Mutating a minibinder against an ACT domain-containing protein

The target is an ACT domain-containing protein from a Chloroflexota bacterium.

Target sequence: MIPMGEVKTRAYYRVRVDDRTGVLAALGQVFAEAGVSISSLIQKDAWVDEQTAELVVTTHPAPDASLQKARDRIAQLPPVHAVSSFLRVF

Starting binder: SREAQLEAYMLYLLGEMVQGLRPPAERGDADHVRDLLRVMHESYRRAPRVLRAAVGSIRAIAGEATDPAVKRILLTHAERFRRQAEALERQ

Structure prediction before any mutation:
């Protein structure tokens, strides 16, 4: 029996954030502290009047527990409005 | 067996992906839908039973979608999943 938190997967995160400097660094810090290597990060379009952006992050394989910890910590960052998607990917 | 446990876990994750697919499909967010479908294909490209389970779910969502682009994207990817599963089953 494999504890689910020890199974390695990749993950897809979609994160709604304030469109300002320092947000990418904050996200990078969370992933680094969780031991999760980022495979790609793409900023989707933002409306001028909204002052927000959506970031799409995919990761290299990491333990499921680390990916979920990163998700929870991202949701707590002050510039983050929501983690609108979090999907484990094989 | 380990194979059965991994398949059950993959099917569990598929259920979460399908639930994550519904809101962007309902609101007509074609880019979000396309992203999720690409991720699903990459995730299960070597798992024919999981791919076939995904076909049914994606087609159900397509049937409920009102945005033509979203419907077309969903149906296109469902057929791609079905063909991939069929190809794997022949190996």
């Amino acid at each position: 029996m494999i504890p689910m938190g020890e199974v390695k997967t990749r993950a897809y995160y979609r994160v709604r954030v304030d469109d300002r400097t320092g947000v990418l660094a904050a996200l990078g810090q969370v992933f680094a502290e969780a031991g999760v290597s980022i495979s790609s990060l793409i900023q989707k379009d933002a409306w001028v009047d909204e002052q927000t952006a959506e970031l799409v992050v995919t990761t290299h394989p990491a333990p499921d527990a680390s990916l979920q910890k990163a998700r929870d910590r991202i949701a707590q960052l002050p510039p983050v409005h929501a983690v609108s998607s979090f999907l484990r990917v094989f | 067996s380990r194979e059965a446990q991994l398949e059950a876990y993959m099917l569990y994750l598929l259920g979460e992906m399908v639930q994550g697919l519904r809101p962007p499909a309902e609101r007509g967010d074609a880019d979000h839908v396309r992203d999720l479908l690409r991720v699903m294909h990459e995730s299960y490209r070597r798992a024919p039973r999981v791919l076939r389970a995904a076909v049914g779910s994606i087609r159900a969502i397509a049937g409920e979608a009102t945005d033509p682009a979203v419907k077309r994207i969903l149906l296109t990817h469902a057929e791609r999943f079905r063909r991939q599963a069929e190809a794997l089953e022949r190996q």

All structures and binding effects here are computed from a model's assessment of the interface, not measured.

If binder Gln5 to Asp and His32 to Trp were made, binding would probably be badly compromised. His32 lies against target Arg14 and hydrogen-bonds to target Ser85, while Gln5 only grazes the target's N-terminus. The variant cannot be placed reliably. Tryptophan may be too bulky, though either mutation could be responsible.

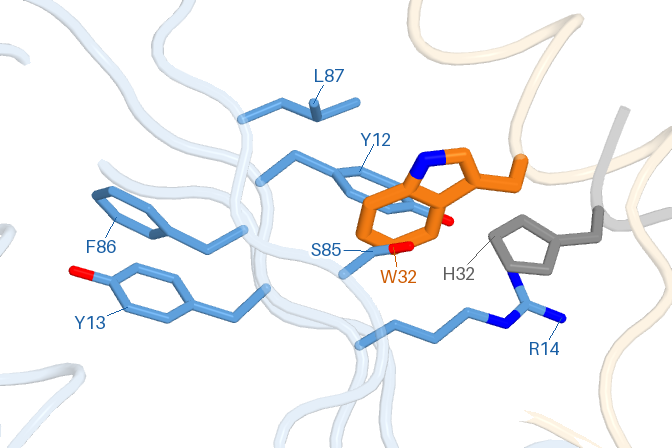
His32 (gray) to Trp (orange), overlaid on the earlier pose, near target Arg14 and Ser85 (blue). These views use one predicted model apiece and draw its polar contacts as dashes; the text goes by what most predictions agree on, which may be fewer bonds.

As a result of Leu13 to Ala and His32 to Arg, much predicted affinity is lost, and no dependable pose emerges. Alanine plausibly gives up leucine's contact with target Arg88 and Phe90, while arginine would bring positive charge beside target Arg14.

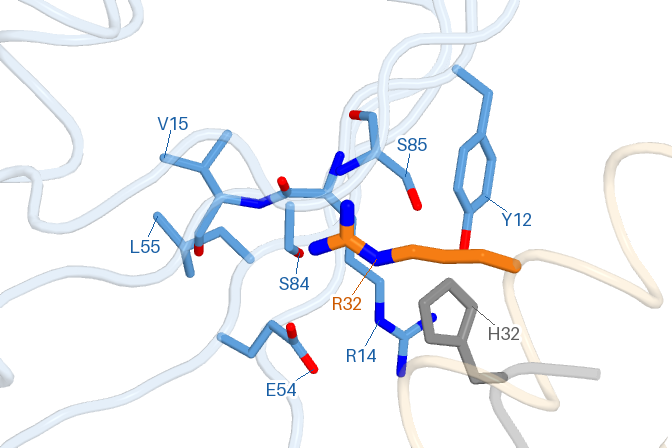
His32 to Arg, overlaid on the earlier pose, near target Arg14, Ser84 and Ser85.

His32 to Asp with Glu42 to Trp probably impairs binding severely. An acid near target Arg14 sounds attractive, but aspartate may not replace the ring's packing. Glu42 only brushes target Arg10 and Phe90, and without a trustworthy pose the cause stays open.

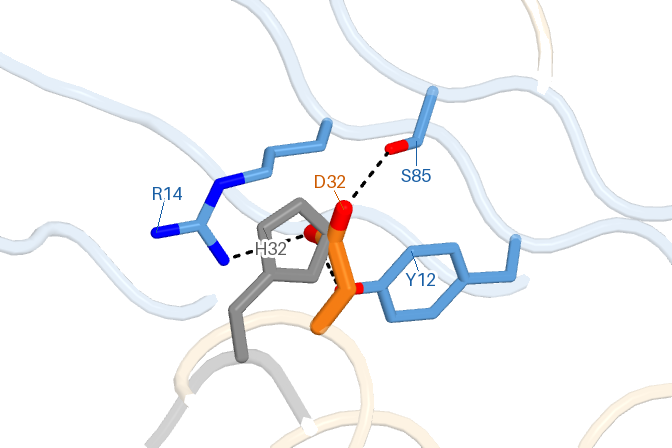
His32 to Asp with target Tyr12, Arg14 and Ser85.

Leu13 to Tyr with Gly20 to Phe comes out as probably tighter than the start. On the first helix, Tyr13 keeps leucine's partners, reaches target Met4 and hydrogen-bonds to target Asp64. Phe20 covers the target strand from Ser84 to Leu87, where glycine had no lasting contact. Either ring may help by burying more surface. This becomes the working design.

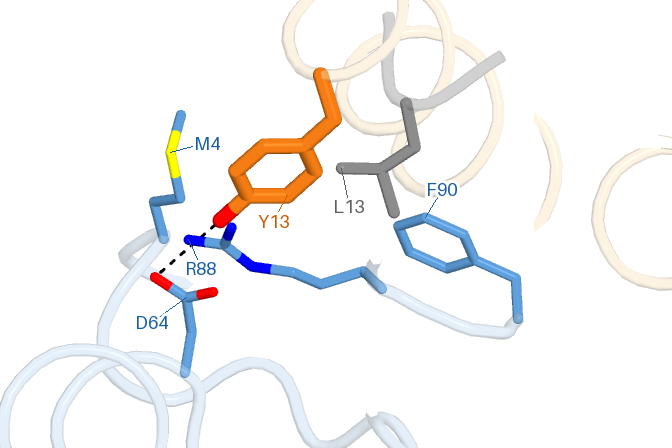
Leu13 to Tyr with target Met4, Asp64, Arg88 and Phe90.

If Arg27 to Val and Arg45 to Tyr were added, binding would probably suffer. Both sit in binder loops. Arg27 rests on target Trp47 and forms salt bridges with target Asp49 and Glu50, while Arg45 hydrogen-bonds to the backbone of target Phe90. Neither replacement holds a steady contact, which likely explains the loss.

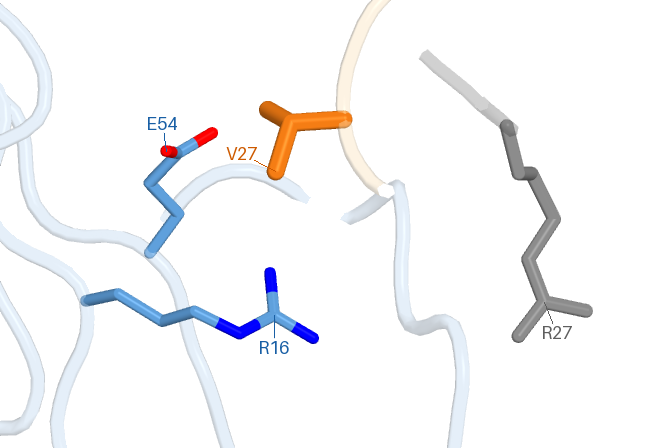
Arg27 to Val, with the old binder overlaid on the new pose, near target Arg16 and Glu54.

With Arg27 to Trp and Asp35 to Val, predicted affinity drops sharply. The binder shifts, and Trp27 meets target Arg14 instead of the acidic loop. On the second helix, Val35 touches target Tyr12, Ile42 and Val56, but lacks aspartate's hydrogen bond to that tyrosine and its salt bridge to target Arg14. The new nonpolar contacts apparently cannot compensate.

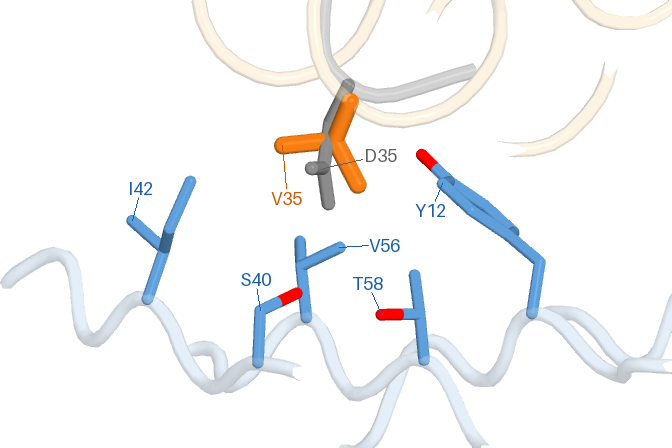
Asp35 to Val, with the old binder overlaid on the new pose, near target Tyr12, Ile42 and Val56.

Gln5 to Met with Tyr9 to Phe probably weakens binding greatly. In the working design both residues hydrogen-bond to the backbone of target Ile2, and Tyr9 also to that of target Met4. The variant has no reliable pose, perhaps because neither new side chain can make those bonds.

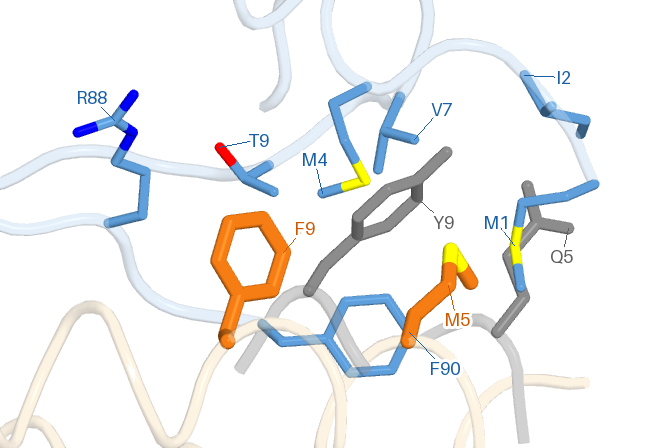
Tyr9 to Phe and Gln5 to Met with target Met1, Ile2 and Met4.

Tyr9 to Phe with Glu16 to Val registers as probably far looser than the working design. Placement is again uncertain. The pair removes the tyrosine hydroxyl and a salt bridge to target Arg88. Suspicion falls on the hydroxyl, missing here and in the previous variant, although neither isolates it.

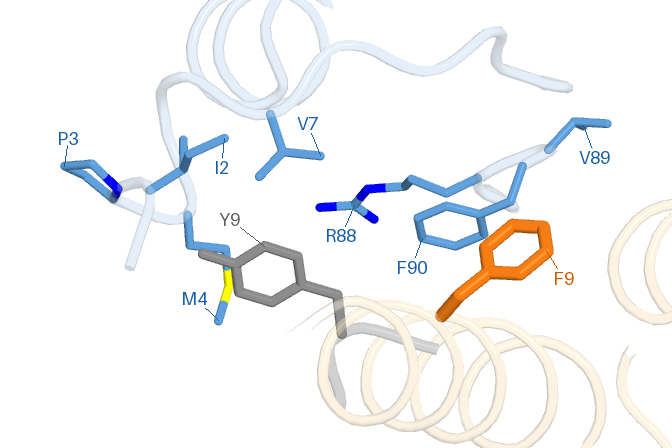
Tyr9 to Phe, overlaid on the earlier pose, near target Ile2, Met4 and Val7.

If Glu26 to Met and Leu36 to Val were made, binding would probably improve. Loop residue 26 trades a salt bridge with target Arg16 for packing against it. Val36 keeps target Leu87 but releases target Tyr12 and Ser85. Binder Asp35 also gains a salt bridge to target Lys44, so the smaller neighbor may let the helix settle better. Both mutations carry forward.

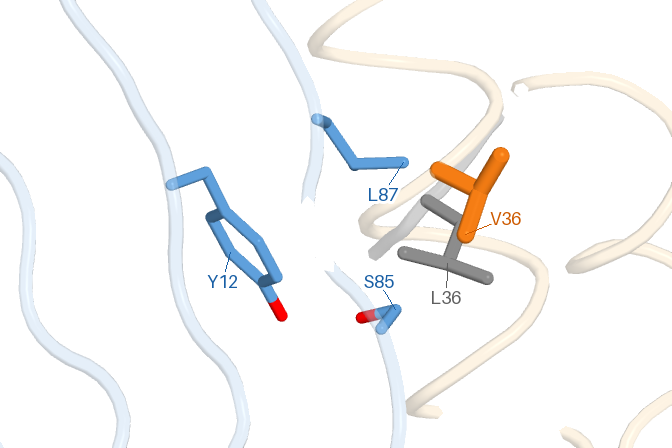
Leu36 to Val with target Tyr12, Ser85 and Leu87.

As a result of Tyr13 to Phe and Met17 to Ser, predicted affinity rises. Phe13 still touches target Met4, Asp64, Arg88 and Phe90, without the hydrogen bond, while Ser17 largely withdraws from target Leu87. Binder His32 also loses target Ser85. These contacts do not explain the gain, but the variant becomes the working design.

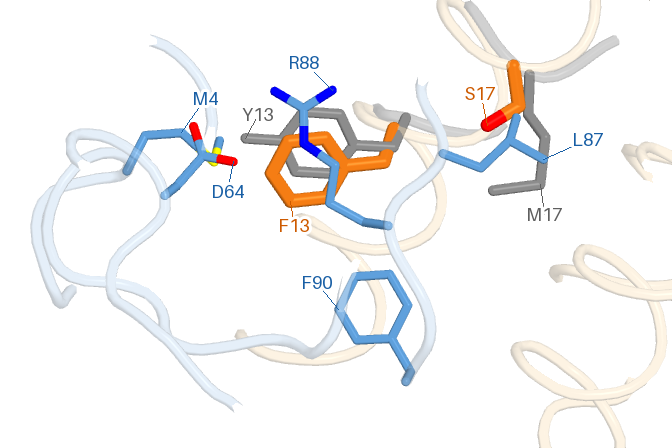
Tyr13 to Phe and Met17 to Ser with target Met4, Asp64, Leu87, Arg88 and Phe90.

Leu6 to His with Asp31 to Glu probably impairs binding. Position 6 touches target Phe90 either way. Glu31, however, loses the salt bridges to target Arg14 and Lys44 while staying near target Asp45, plausibly keeping the repulsion without the attraction. Binder Asp35 also lets go of target Tyr12.

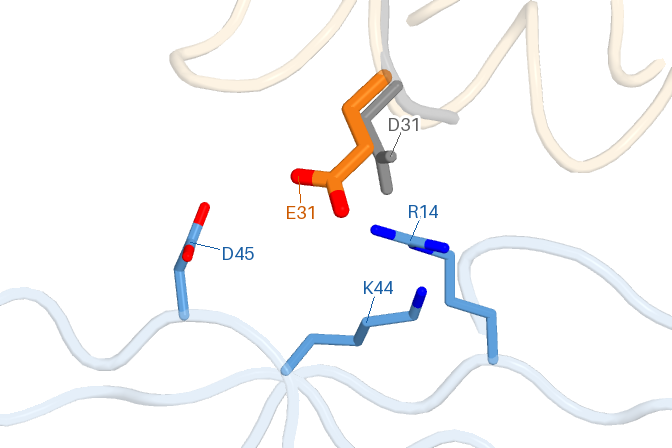
Asp31 to Glu with target Arg14, Lys44 and Asp45.

Glu16 to Pro with Phe20 to Leu is probably indistinguishable from the working design in predicted binding. The salt bridge to target Arg88 disappears, and Leu20 stays on the same target strand, touching Ser85 and Leu87. Proline usually strains a helix, so either it costs little here or other changes offset it. The pair is not kept.

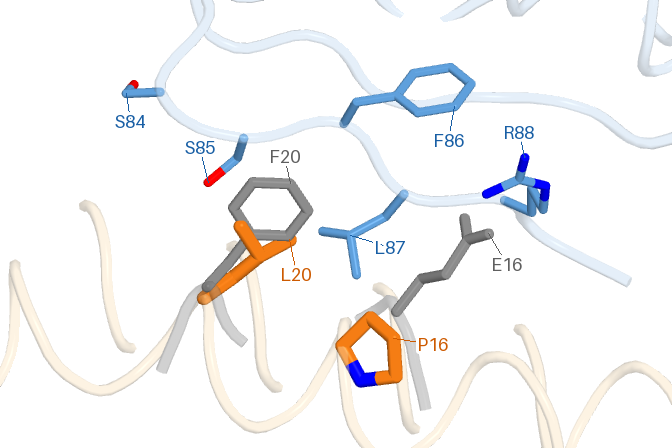
Phe20 to Leu and Glu16 to Pro with target Ser84 through Arg88.

If Glu16 to Asp and Asp35 to Glu were made, binding would probably be compromised. Asp16 still pairs with target Arg88. Glu35 retains target Tyr12 but loses target Arg14 and Lys44, and binder Asp31 loses that arginine too. Charge is unchanged, which suggests that side-chain length matters.

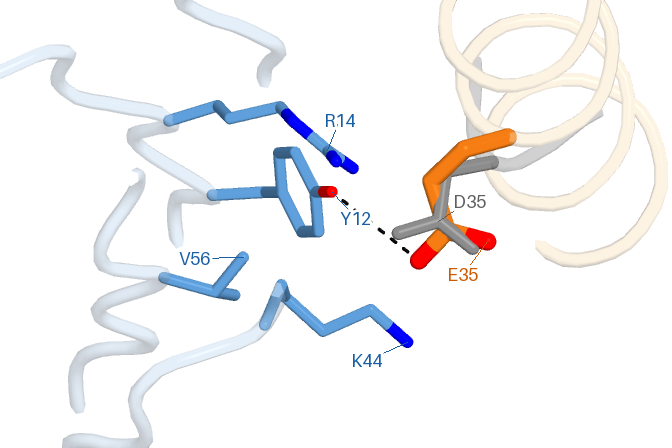
Asp35 to Glu with target Tyr12, Arg14 and Lys44.

With Gln5 to Val and Leu6 to Trp, predicted affinity is lost. Trp6 keeps target Phe90 and adds target Val7 and Thr9, but Val5 leaves target Met1, and binder Arg27 loses its backbone hydrogen bond to target Arg16. The extra packing seems insufficient to cover the losses.

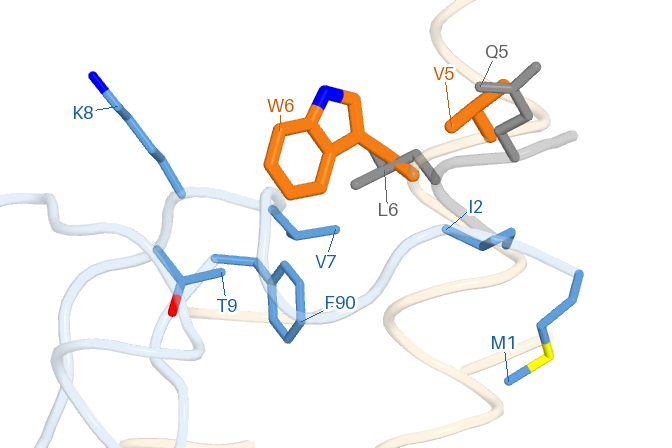
Leu6 to Trp and Gln5 to Val with target Met1, Val7, Thr9 and Phe90.

Met10 to Gln with Ser43 to Thr probably weakens binding. Gln10 sets a polar amide against the ring of target Phe90. Thr43 gains contact with target Val89 but loses a hydrogen bond to the Phe90 backbone, and neighboring binder Glu42 loses target Arg10 and Val89. Either mutation could account for the decline.

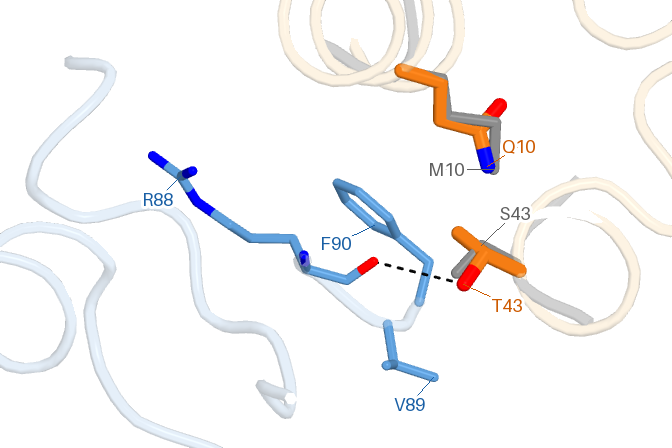
Ser43 to Thr and Met10 to Gln with target Arg88, Val89 and Phe90.

Met10 to Ser with Arg38 to Ala comes out as probably looser than the working design. Serine scarcely reaches target Phe90, and binder Ser43 stops packing against it. Arg38 only skimmed target Tyr12, so uncovering the phenylalanine is the likelier cause, though unproven.

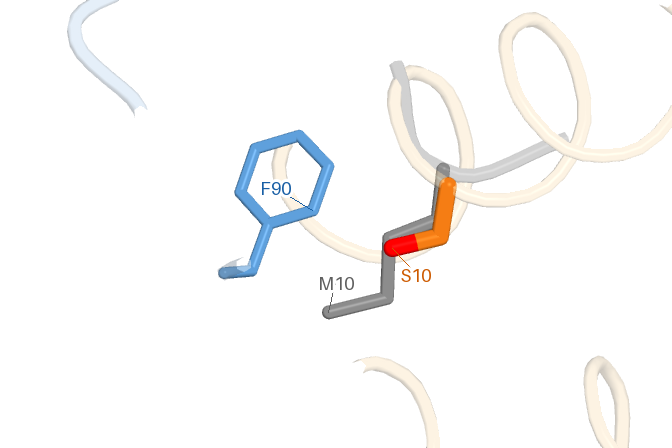
Met10 to Ser with target Phe90.

The best design overall is the one reached with Tyr13 to Phe and Met17 to Ser. Relative to the start, it carries Leu13 to Phe, Met17 to Ser, Gly20 to Phe, Glu26 to Met and Leu36 to Val. It is predicted to bind far better, with a confidently modelled interface.

Final binder: SREAQLEAYMLYFLGESVQFLRPPAMRGDADHVRDVLRVMHESYRRAPRVLRAAVGSIRAIAGEATDPAVKRILLTHAERFRRQAEALERQ

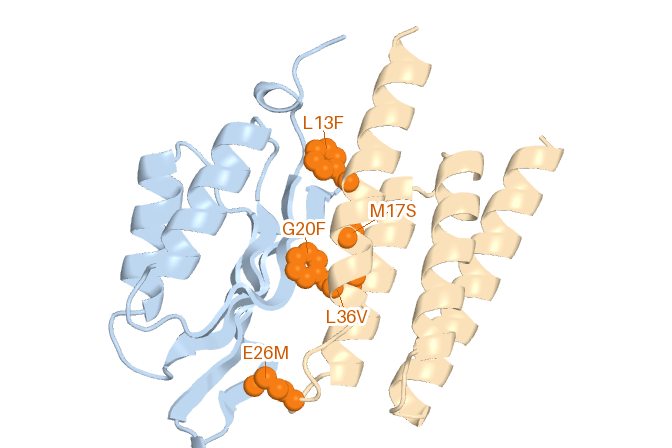
The final complex, with the target pale blue, the binder pale orange and side chains that differ from the start as orange spheres.

Since mutations come in pairs, preferences at single positions are inferences. On the binder's first helix, the predictions favor an aromatic residue at 13 against target Met4, Arg88 and Phe90, a sizeable hydrophobic residue at 20 over the strand around target Ser85, methionine at 10 beside target Phe90, and tyrosine at 9 to bond with the target's N-terminal backbone. In the loop they favor Met26 against target Arg16, and Arg27 facing target Trp47, Asp49 and Glu50.

On the second helix, they favor short aspartates at 31 and 35 for target Arg14 and Lys44, histidine at 32, a compact valine at 36 and serine at 43 for the target's C-terminal backbone. They argue against lengthening those aspartates, replacing His32, making position 10 polar, or trading the polar groups at 9, 27 and 35 for hydrophobic contact.